# Shaping a minibinder against YtxJ

The target is the bacillithiol system redox-active protein YtxJ from an unclassified Paenibacillus, possibly just one domain of it. Its binding site is made largely of loops and neighbouring helices.

Target sequence: MIHVIQTLAELDAQIIQSQSIPTFIFKHSTRCGTSRNAHARVQQFIETITQEGHSFHLVMVRVIEEREISNEISRRFSIIHQSPQILLIRNGQLVWHASHQQIDPAQMRLALLGKL

Starting binder, 67 residues: QPTERELRRNARYFANNAESEDDLDDYFDYLAPDVAGDRRLAKLLEKLYRKAKRKLKAKLARKRKRR

This is the structural model for those sequences.
Amino acid sequence: MIHVIQTLAELDAQIIQSQSIPTFIFKHSTRCGTSRNAHARVQQFIETITQEGHSFHLVMVRVIEEREISNEISRRFSIIHQSPQILLIRNGQLVWHASHQQIDPAQMRLALLGKL
Amino acid sequence: QPTERELRRNARYFANNAESEDDLDDYFDYLAPDVAGDRRLAKLLEKLYRKAKRKLKAKLARKRKRR
């Protein structure tokens, strides 16, 4: 359901798109139970926010399979790699991020709405 | 490939800020393939891991005692 980006060109497109629509990038590992639990919480966020009618985009990077993209995110936004990790990009800028247990639907909602 | 400066900075970050040993272990396991082809960086990574883990263990133990 969540679109997995697989090329650096797709990463660039998401960053450009963030000038118009706030964009989450979810870094995920299928080999980690913590990441599976975070994936479920991100799905809950999507369902809640879509019901509320807020505009956003959300894409996924599999940190092992798309390692080059995962590393480029860390370099471009000057953020230390963690997995699971979610980033909110607005106007090409990292405006909020969370990792591990801090990935929380209520916090993601507040971040999207600019209330953090 | 990460630089020596980046490895030192990130190891210090996890020693000071990780909420669990698993978070620190996940970072170092993720990074190991990136340095595997450079013997000097691989040795540095191992040294930094051991130091960071000792510091984090001590920090987490102190937090548990304070409650």

Every structure and binding effect here is computed, and none is measured.

At the start, the binder's first helix lies against target Ile80 and Gln82, while its second runs from target His100 to target Arg67. Each step makes one or more changes to the running best binder and is compared with it.

## Helix 2 and the loop before it

Is complex formation favoured or disfavoured by p.Asp23Asn + p.Tyr27Asp? Binder Asp23 packs against target His100 and hydrogen-bonds to it, while binder Tyr27 only grazes target Ile80 and His81.

Strongly favoured, in the prediction, and this becomes the running best. Asn23 still rests on His100, and Asp27 hydrogen-bonds to target Gln82, His100 and the Ser83 backbone. Binder Arg9, Tyr13 and Asp26 also gain packing contacts. A short carboxylate plausibly suits this cluster of hydrogen-bond donors better than a bulky ring, though the two changes share the credit.

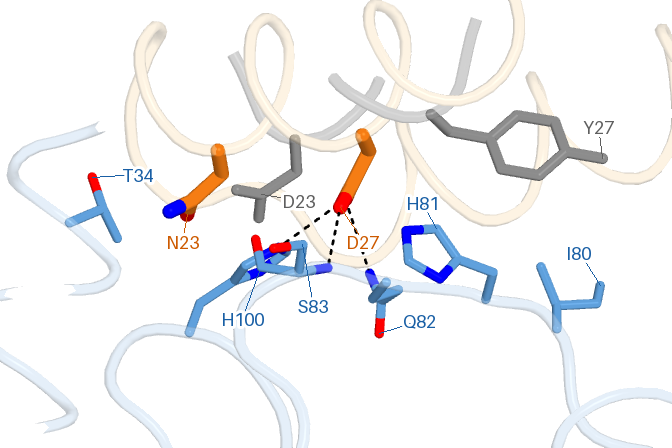
Changes p.Asp23Asn + p.Tyr27Asp, with old side chains in gray, new ones in orange, and target residues including Gln82, Ser83 and His100 in blue. Only one of the repeated predictions is pictured each time, with dashes for its possible hydrogen bonds; the text counts only contacts that most of the models share.

Is the p.Asp22Glu variant an improvement over the running best? Binder Asp22 just brushes target Thr34.

No, its predicted binding is on par, so Asp22 stays. The longer glutamate packs against target Cys32, Gly33 and Thr34 and hydrogen-bonds to the latter two. Ordering a flexible, well-hydrated side chain may cost as much as these contacts return.

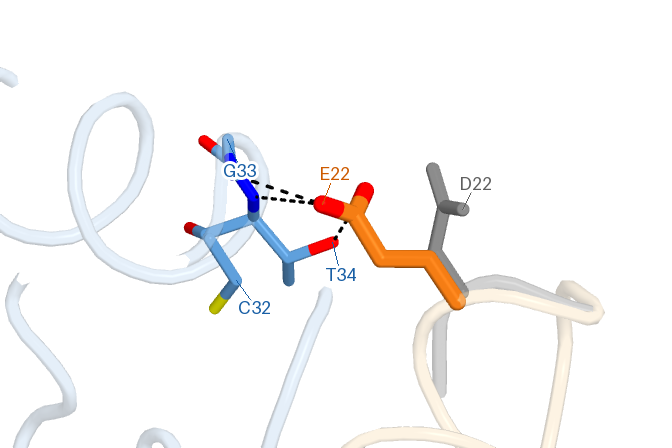
Change p.Asp22Glu beside target Cys32, Gly33 and Thr34.

What is the verdict on p.Asn23Asp + p.Asp27Ala: a help, a hindrance or neither? Binder Asn23 lies against target His100, and binder Asp27 bonds to target Gln82, Ser83 and His100.

A large hindrance to predicted binding, and the pair is dropped. Asp23 touches target Thr34 and His100, but Ala27 holds no lasting contact. Removing the bonds at position 27 is a likely cause, although the charge restored at 23 may contribute.

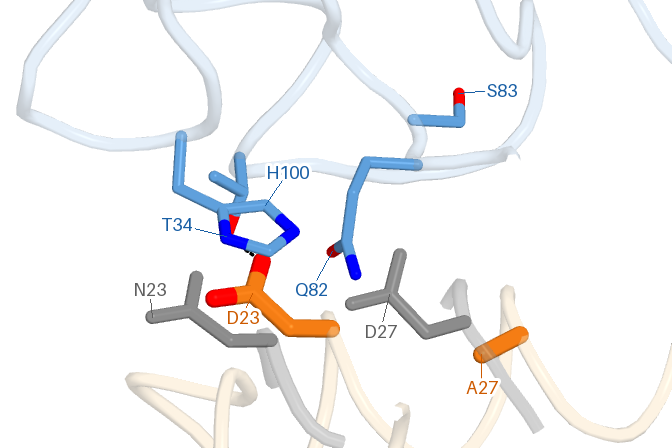
Changes p.Asn23Asp + p.Asp27Ala near target Thr34, Gln82, Ser83 and His100.

Does p.Glu19Pro make the binder stickier? Binder Glu19, in the loop between the first two helices, skims target Gln101 and Gln102.

No, it is predicted to be far less sticky, and Glu19 stays. The variant cannot be placed reliably on the target. Since glutamate makes so little contact, proline's restricted backbone may be distorting the turn that positions the helices.

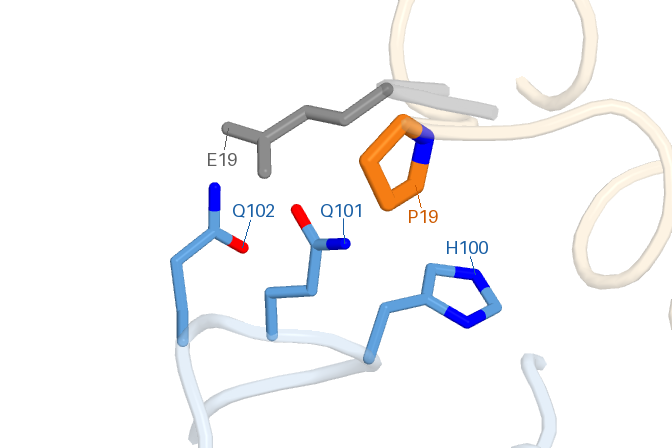
Change p.Glu19Pro near target His100, Gln101 and Gln102.

## Helix 1 and positions around the rim

Is the p.Asn17Thr variant expected to keep, gain or lose binding? Binder Asn17, on helix 1, makes only glancing contact with target Gln82 and His100.

It is likely to gain binding, and becomes the running best. Thr17 hydrogen-bonds to Gln82, which binder Asp27 also engages. Threonine's short, branched side chain probably holds its hydroxyl at a convenient distance from the glutamine amide.

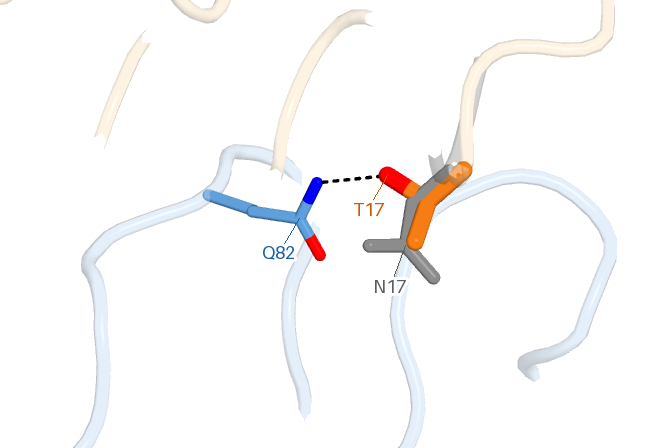
Change p.Asn17Thr beside target Gln82.

Is complex formation favoured or disfavoured by p.Asn10Arg + p.Asp22Glu? Binder Asn10 and Asp22 lightly touch target Ile80 and Thr34, respectively.

Neither; predicted formation is about the same, and neither change is kept. Arg10 packs against Ile80, and Glu22 again reaches target Cys32, Gly33 and Thr34. Binder Arg9, Tyr13 and Phe14 already cover Ile80, so another side chain there may add little.

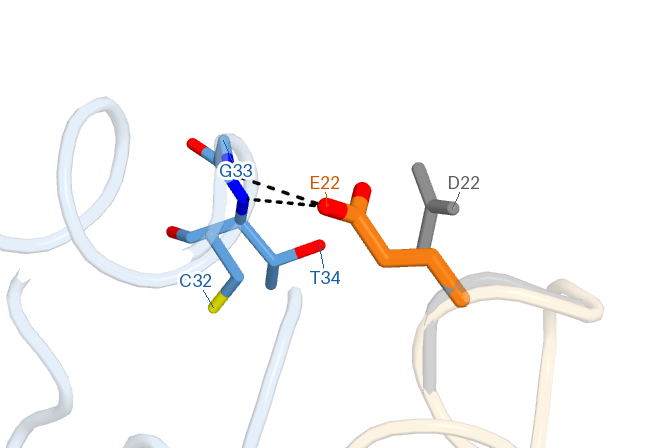
Change p.Asp22Glu, one of this pair, beside target Cys32, Gly33 and Thr34.

Does p.Phe14Leu + p.Asp34Val improve on the running best? Binder Phe14 packs against target Ile80 and Gln82, and binder Asp34 forms a salt bridge with target Arg67.

No, the prediction is a big step backward, and both are discarded. No dependable bound arrangement emerges. Leucine lacks the ring's broad surface and valine cannot pair with a positive charge, so either loss, or both, could be responsible.

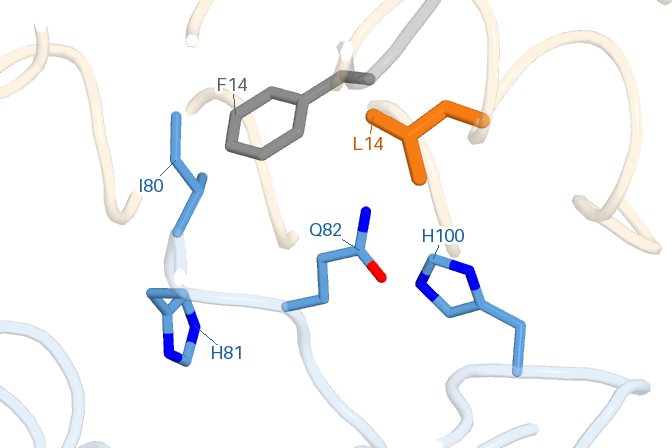
Change p.Phe14Leu, one of this pair, near target Ile80, His81, Gln82 and His100.

Would p.Arg67Gln be a help, a hindrance or neither? This is the binder's own Arg67, at its C-terminus, and it has no stable contact with the target.

Neither, really, for predicted binding, and the arginine stays. Glutamine makes no stable contact either, so the charge at this tip seems to matter little.

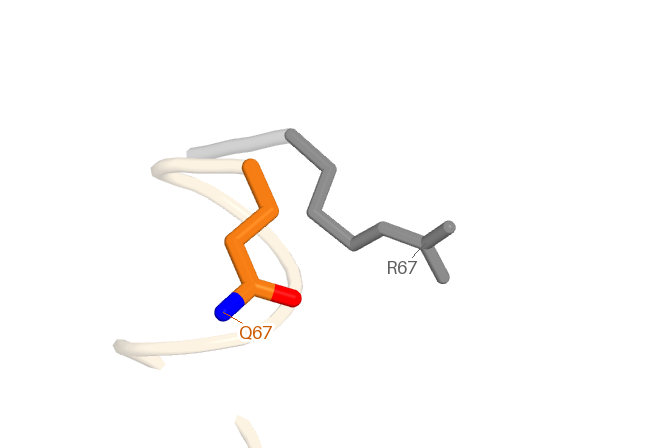
Change p.Arg67Gln in the binder, with no target residue close enough to draw.

Does p.Asn10Ser + p.Asp29Leu make the binder stickier? Binder Asn10 grazes target Ile80, while binder Asp29, on helix 2, has no regular partner on the target.

No, it is modelled as far less sticky, and the pair is set aside. Ser10 also just grazes Ile80, and Leu29 finds no partner. Elsewhere, binder Glu19 gains contact with target Gln101, while binder Asp27 loses its hydrogen bond to target Gln82. That hints at a shifted fit, but contacts at the changed positions do not explain the loss.

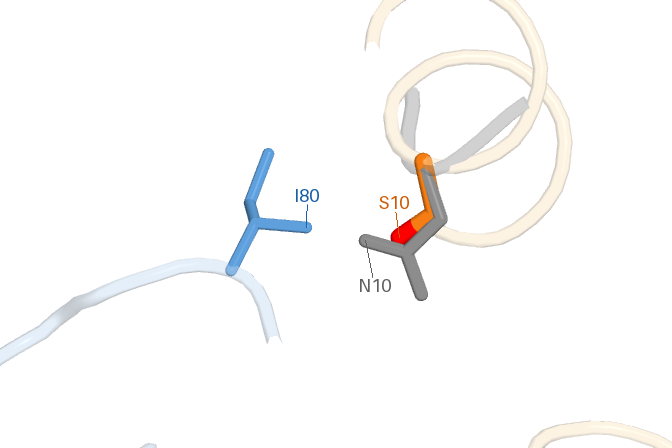
Change p.Asn10Ser, one of this pair, beside target Ile80.

## The binding face of helix 2

Should p.Asn23Leu keep, gain or lose binding? In the running best, binder Asn23 packs against target His100 and hydrogen-bonds to target Gln101.

It is predicted to lose binding, so Asn23 stays. Leucine packs against target Thr34 and His100, but its side chain cannot hydrogen-bond. Binder Asp27 also loses its bond to target Gln82, and new bonds from binder Asp22 and Asp26 apparently do not compensate.

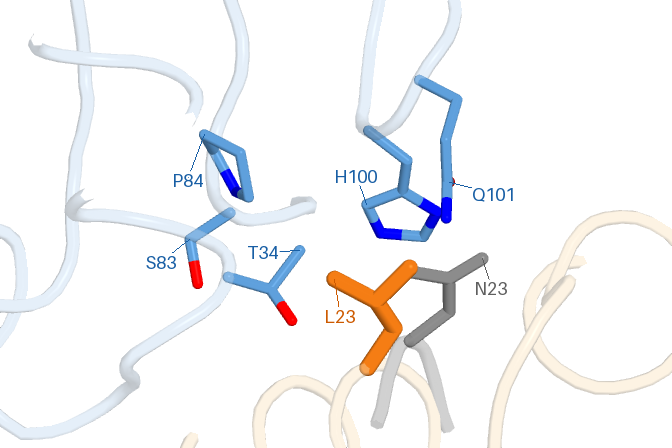
Change p.Asn23Leu among target residues including Thr34, His100 and Gln101.

Does p.Tyr30Phe favour or disfavour complex formation? Binder Tyr30 packs against target Val63, Arg67, Ser70 and His81. It hydrogen-bonds to target Ser70 and Asn71 and, through its backbone, to Arg67.

Neither; computed formation is essentially unaffected, and Tyr30 stays. Phenylalanine retains the packing and the backbone bond, and now packs against Asn71 too. The hydroxyl's bonds thus seem dispensable, perhaps because they only replace bonds to water.

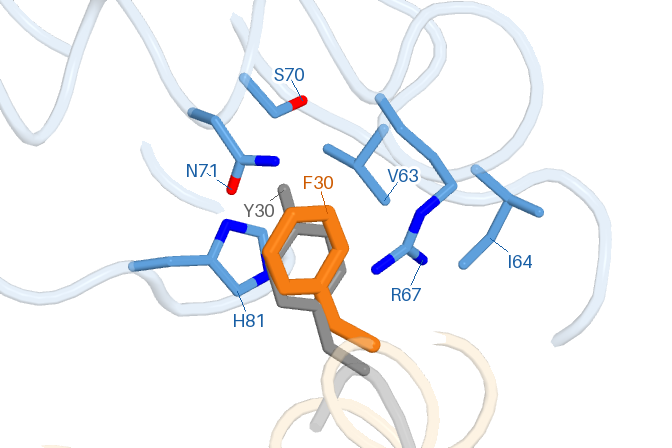
Change p.Tyr30Phe among target residues including Val63, Arg67, Ser70, Asn71 and His81.

Is p.Asp22Glu + p.Lys47Arg an improvement over the running best? Binder Asp22 brushes target Thr34, and binder Lys47, on helix 3, has no steady hold on the target.

No, it is predicted to be on par, and neither change is carried forward. Glu22 makes its familiar contacts with target Cys32, Gly33 and Thr34, while Arg47 keeps the positive charge and engages nothing. Once more, extra contacts at this edge bring no evident benefit.

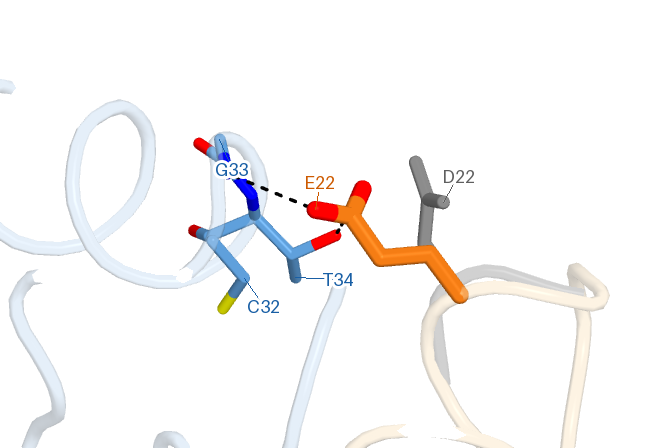
Change p.Asp22Glu, one of this pair, against target Cys32, Gly33 and Thr34.

What is the verdict on p.Asn23Glu: help, hindrance or neither? Binder Asn23 offers a neutral amide to target His100 and Gln101.

A large hindrance in the prediction, so Asn23 remains. Glutamate packs against His100 and hydrogen-bonds to it, but the bond to Gln101 is gone. It also puts negative charge one helical turn from binder Asp27, which may be costly. With the leucine result, this suggests that position 23 prefers a compact, neutral, polar side chain.

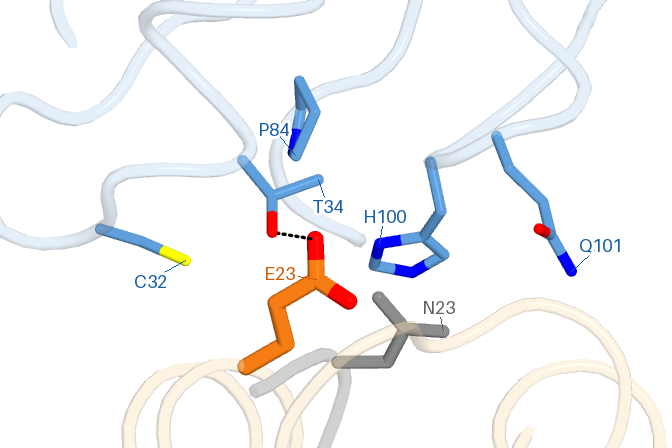
Change p.Asn23Glu among target residues including Thr34, His100 and Gln101.

Does p.Glu19Asn + p.Tyr30Gln make the binder stickier? Binder Glu19 skims target Gln101 and Gln102, and the ring of binder Tyr30 lies against target Val63, Arg67, Ser70 and His81.

No, it is expected to be less sticky, and the pair is dropped. Asn19 hardly touches Gln101. Gln30 hydrogen-bonds to target Ser70, Asn71 and His81 and keeps much of the packing, but loses the backbone bond to Arg67. Given that phenylalanine is tolerated, the missing ring is a plausible cause, though the change at 19 cannot be excluded.

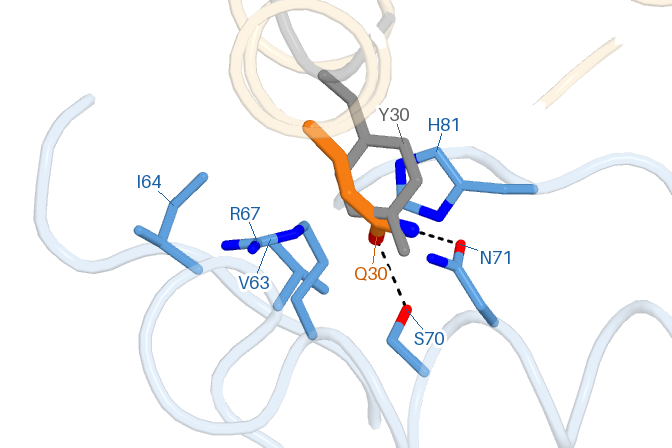
Change p.Tyr30Gln, one of this pair, among target residues including Val63, Arg67, Ser70, Asn71 and His81.

Is p.Asp27Asn expected to keep, gain or lose binding? Binder Asp27 hydrogen-bonds to target Gln82, His100 and the Ser83 backbone.

It is likely to lose a great deal, so Asp27 stays. Asn27 bonds only to Ser83, and binder Phe14 slips from target Ile80 and Gln82 toward His81. The two side chains are nearly the same size, so the loss points to the carboxylate's charge and its ability to accept hydrogen bonds at both oxygens.

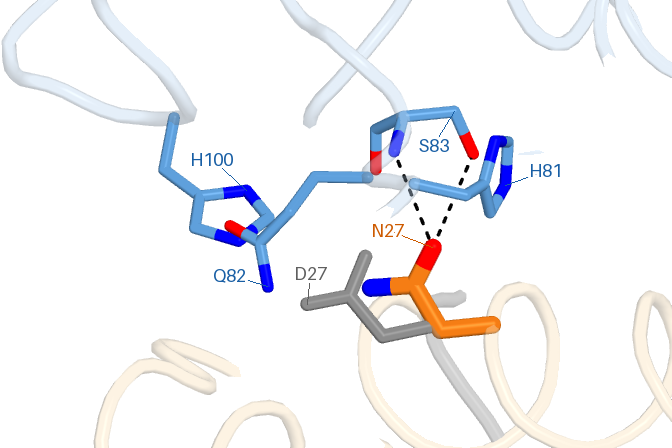
Change p.Asp27Asn near target His81, Gln82, Ser83 and His100.

## Helix 2 between target Arg67 and Gln82

Is complex formation favoured or disfavoured by p.Leu31Val? Binder Leu31 has only marginal contact with target Arg67.

Strongly disfavoured, as modelled, and Leu31 stays. The variant has no trustworthy placement on the target. So faint a contact does not explain this, but valine is shorter and less suited to helices, and may disturb the binder's own fold.

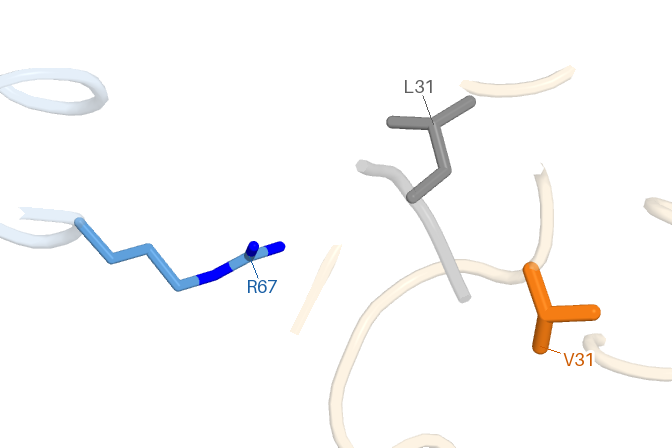
Change p.Leu31Val near target Arg67, with the variant laid onto the earlier design's pose.

Is p.Asp27Glu an improvement over the running best? Binder Asp27 links target Gln82, Ser83 and His100 with a short, charged side chain.

No, it is a predicted step backward, and is not kept. Glutamate retains the bonds to His100 and the Ser83 backbone but only packs against Gln82. Binder Phe14 again loses its packing on target Ile80 and Gln82. The loss is milder than with asparagine, suggesting that charge matters most and length matters too.

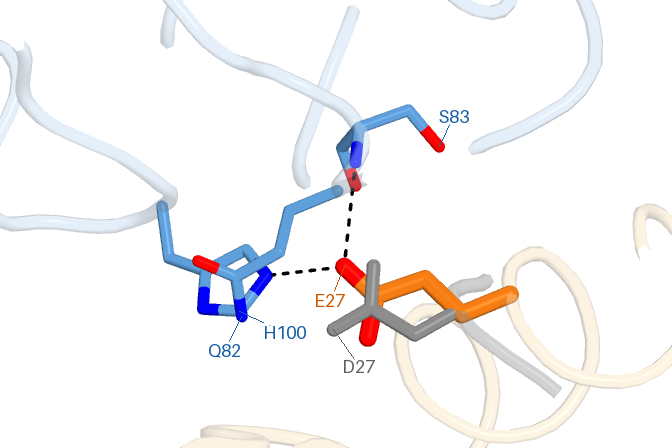
Change p.Asp27Glu near target Gln82, Ser83 and His100.

Is p.Asp34Asn a help, a hindrance or neither? Binder Asp34 forms the salt bridge with target Arg67.

A hindrance to predicted binding, so Asp34 stays. Asparagine makes only slight contact with Arg67. With size nearly unchanged, the lost charge pairing is the likely reason.

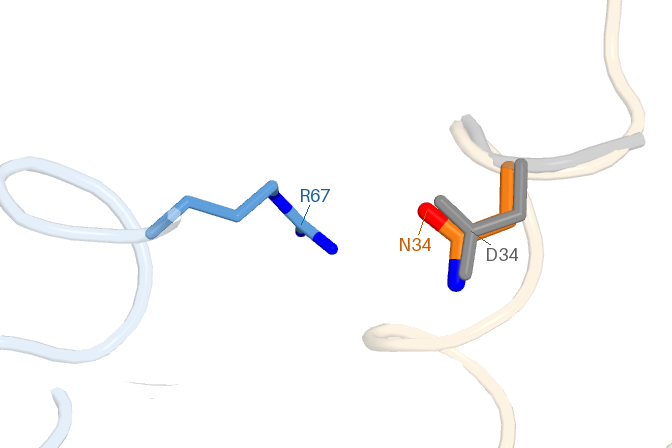
Change p.Asp34Asn beside target Arg67.

## What this target wants from a binder

The best design overall carries p.Asn17Thr + p.Asp23Asn + p.Tyr27Asp. It is predicted to bind far better than the start, with a confidently modelled interface.

Final binder: QPTERELRRNARYFANTAESEDNLDDDFDYLAPDVAGDRRLAKLLEKLYRKAKRKLKAKLARKRKRR

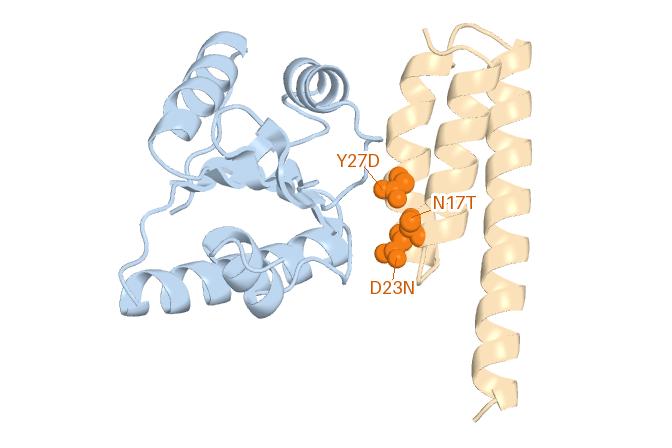
The whole final complex, with the target in pale blue, the binder in pale orange and side chains that differ from the start as orange spheres.

The predictions favour a precise polar centre. Binder position 27 needs aspartate's charge and short reach to link target Gln82, Ser83 and His100. Beside it, they favour neutral asparagine at 23 for target His100 and Gln101, and threonine at 17 for Gln82.

On one flank, they favour an aromatic ring at binder position 30, either tyrosine or phenylalanine, and an aspartate at 34 to pair with target Arg67. On the other, binder Arg9, Tyr13 and Phe14 cover target Ile80, although none is tested alone.

The predictions argue against neutralising 27 or 34, lengthening 27, and placing leucine or glutamate at 23. Proline at 19 and valine at 31 are also best avoided, even though the original residues there scarcely meet the target. Extra contacts from position 22 bring no predicted gain.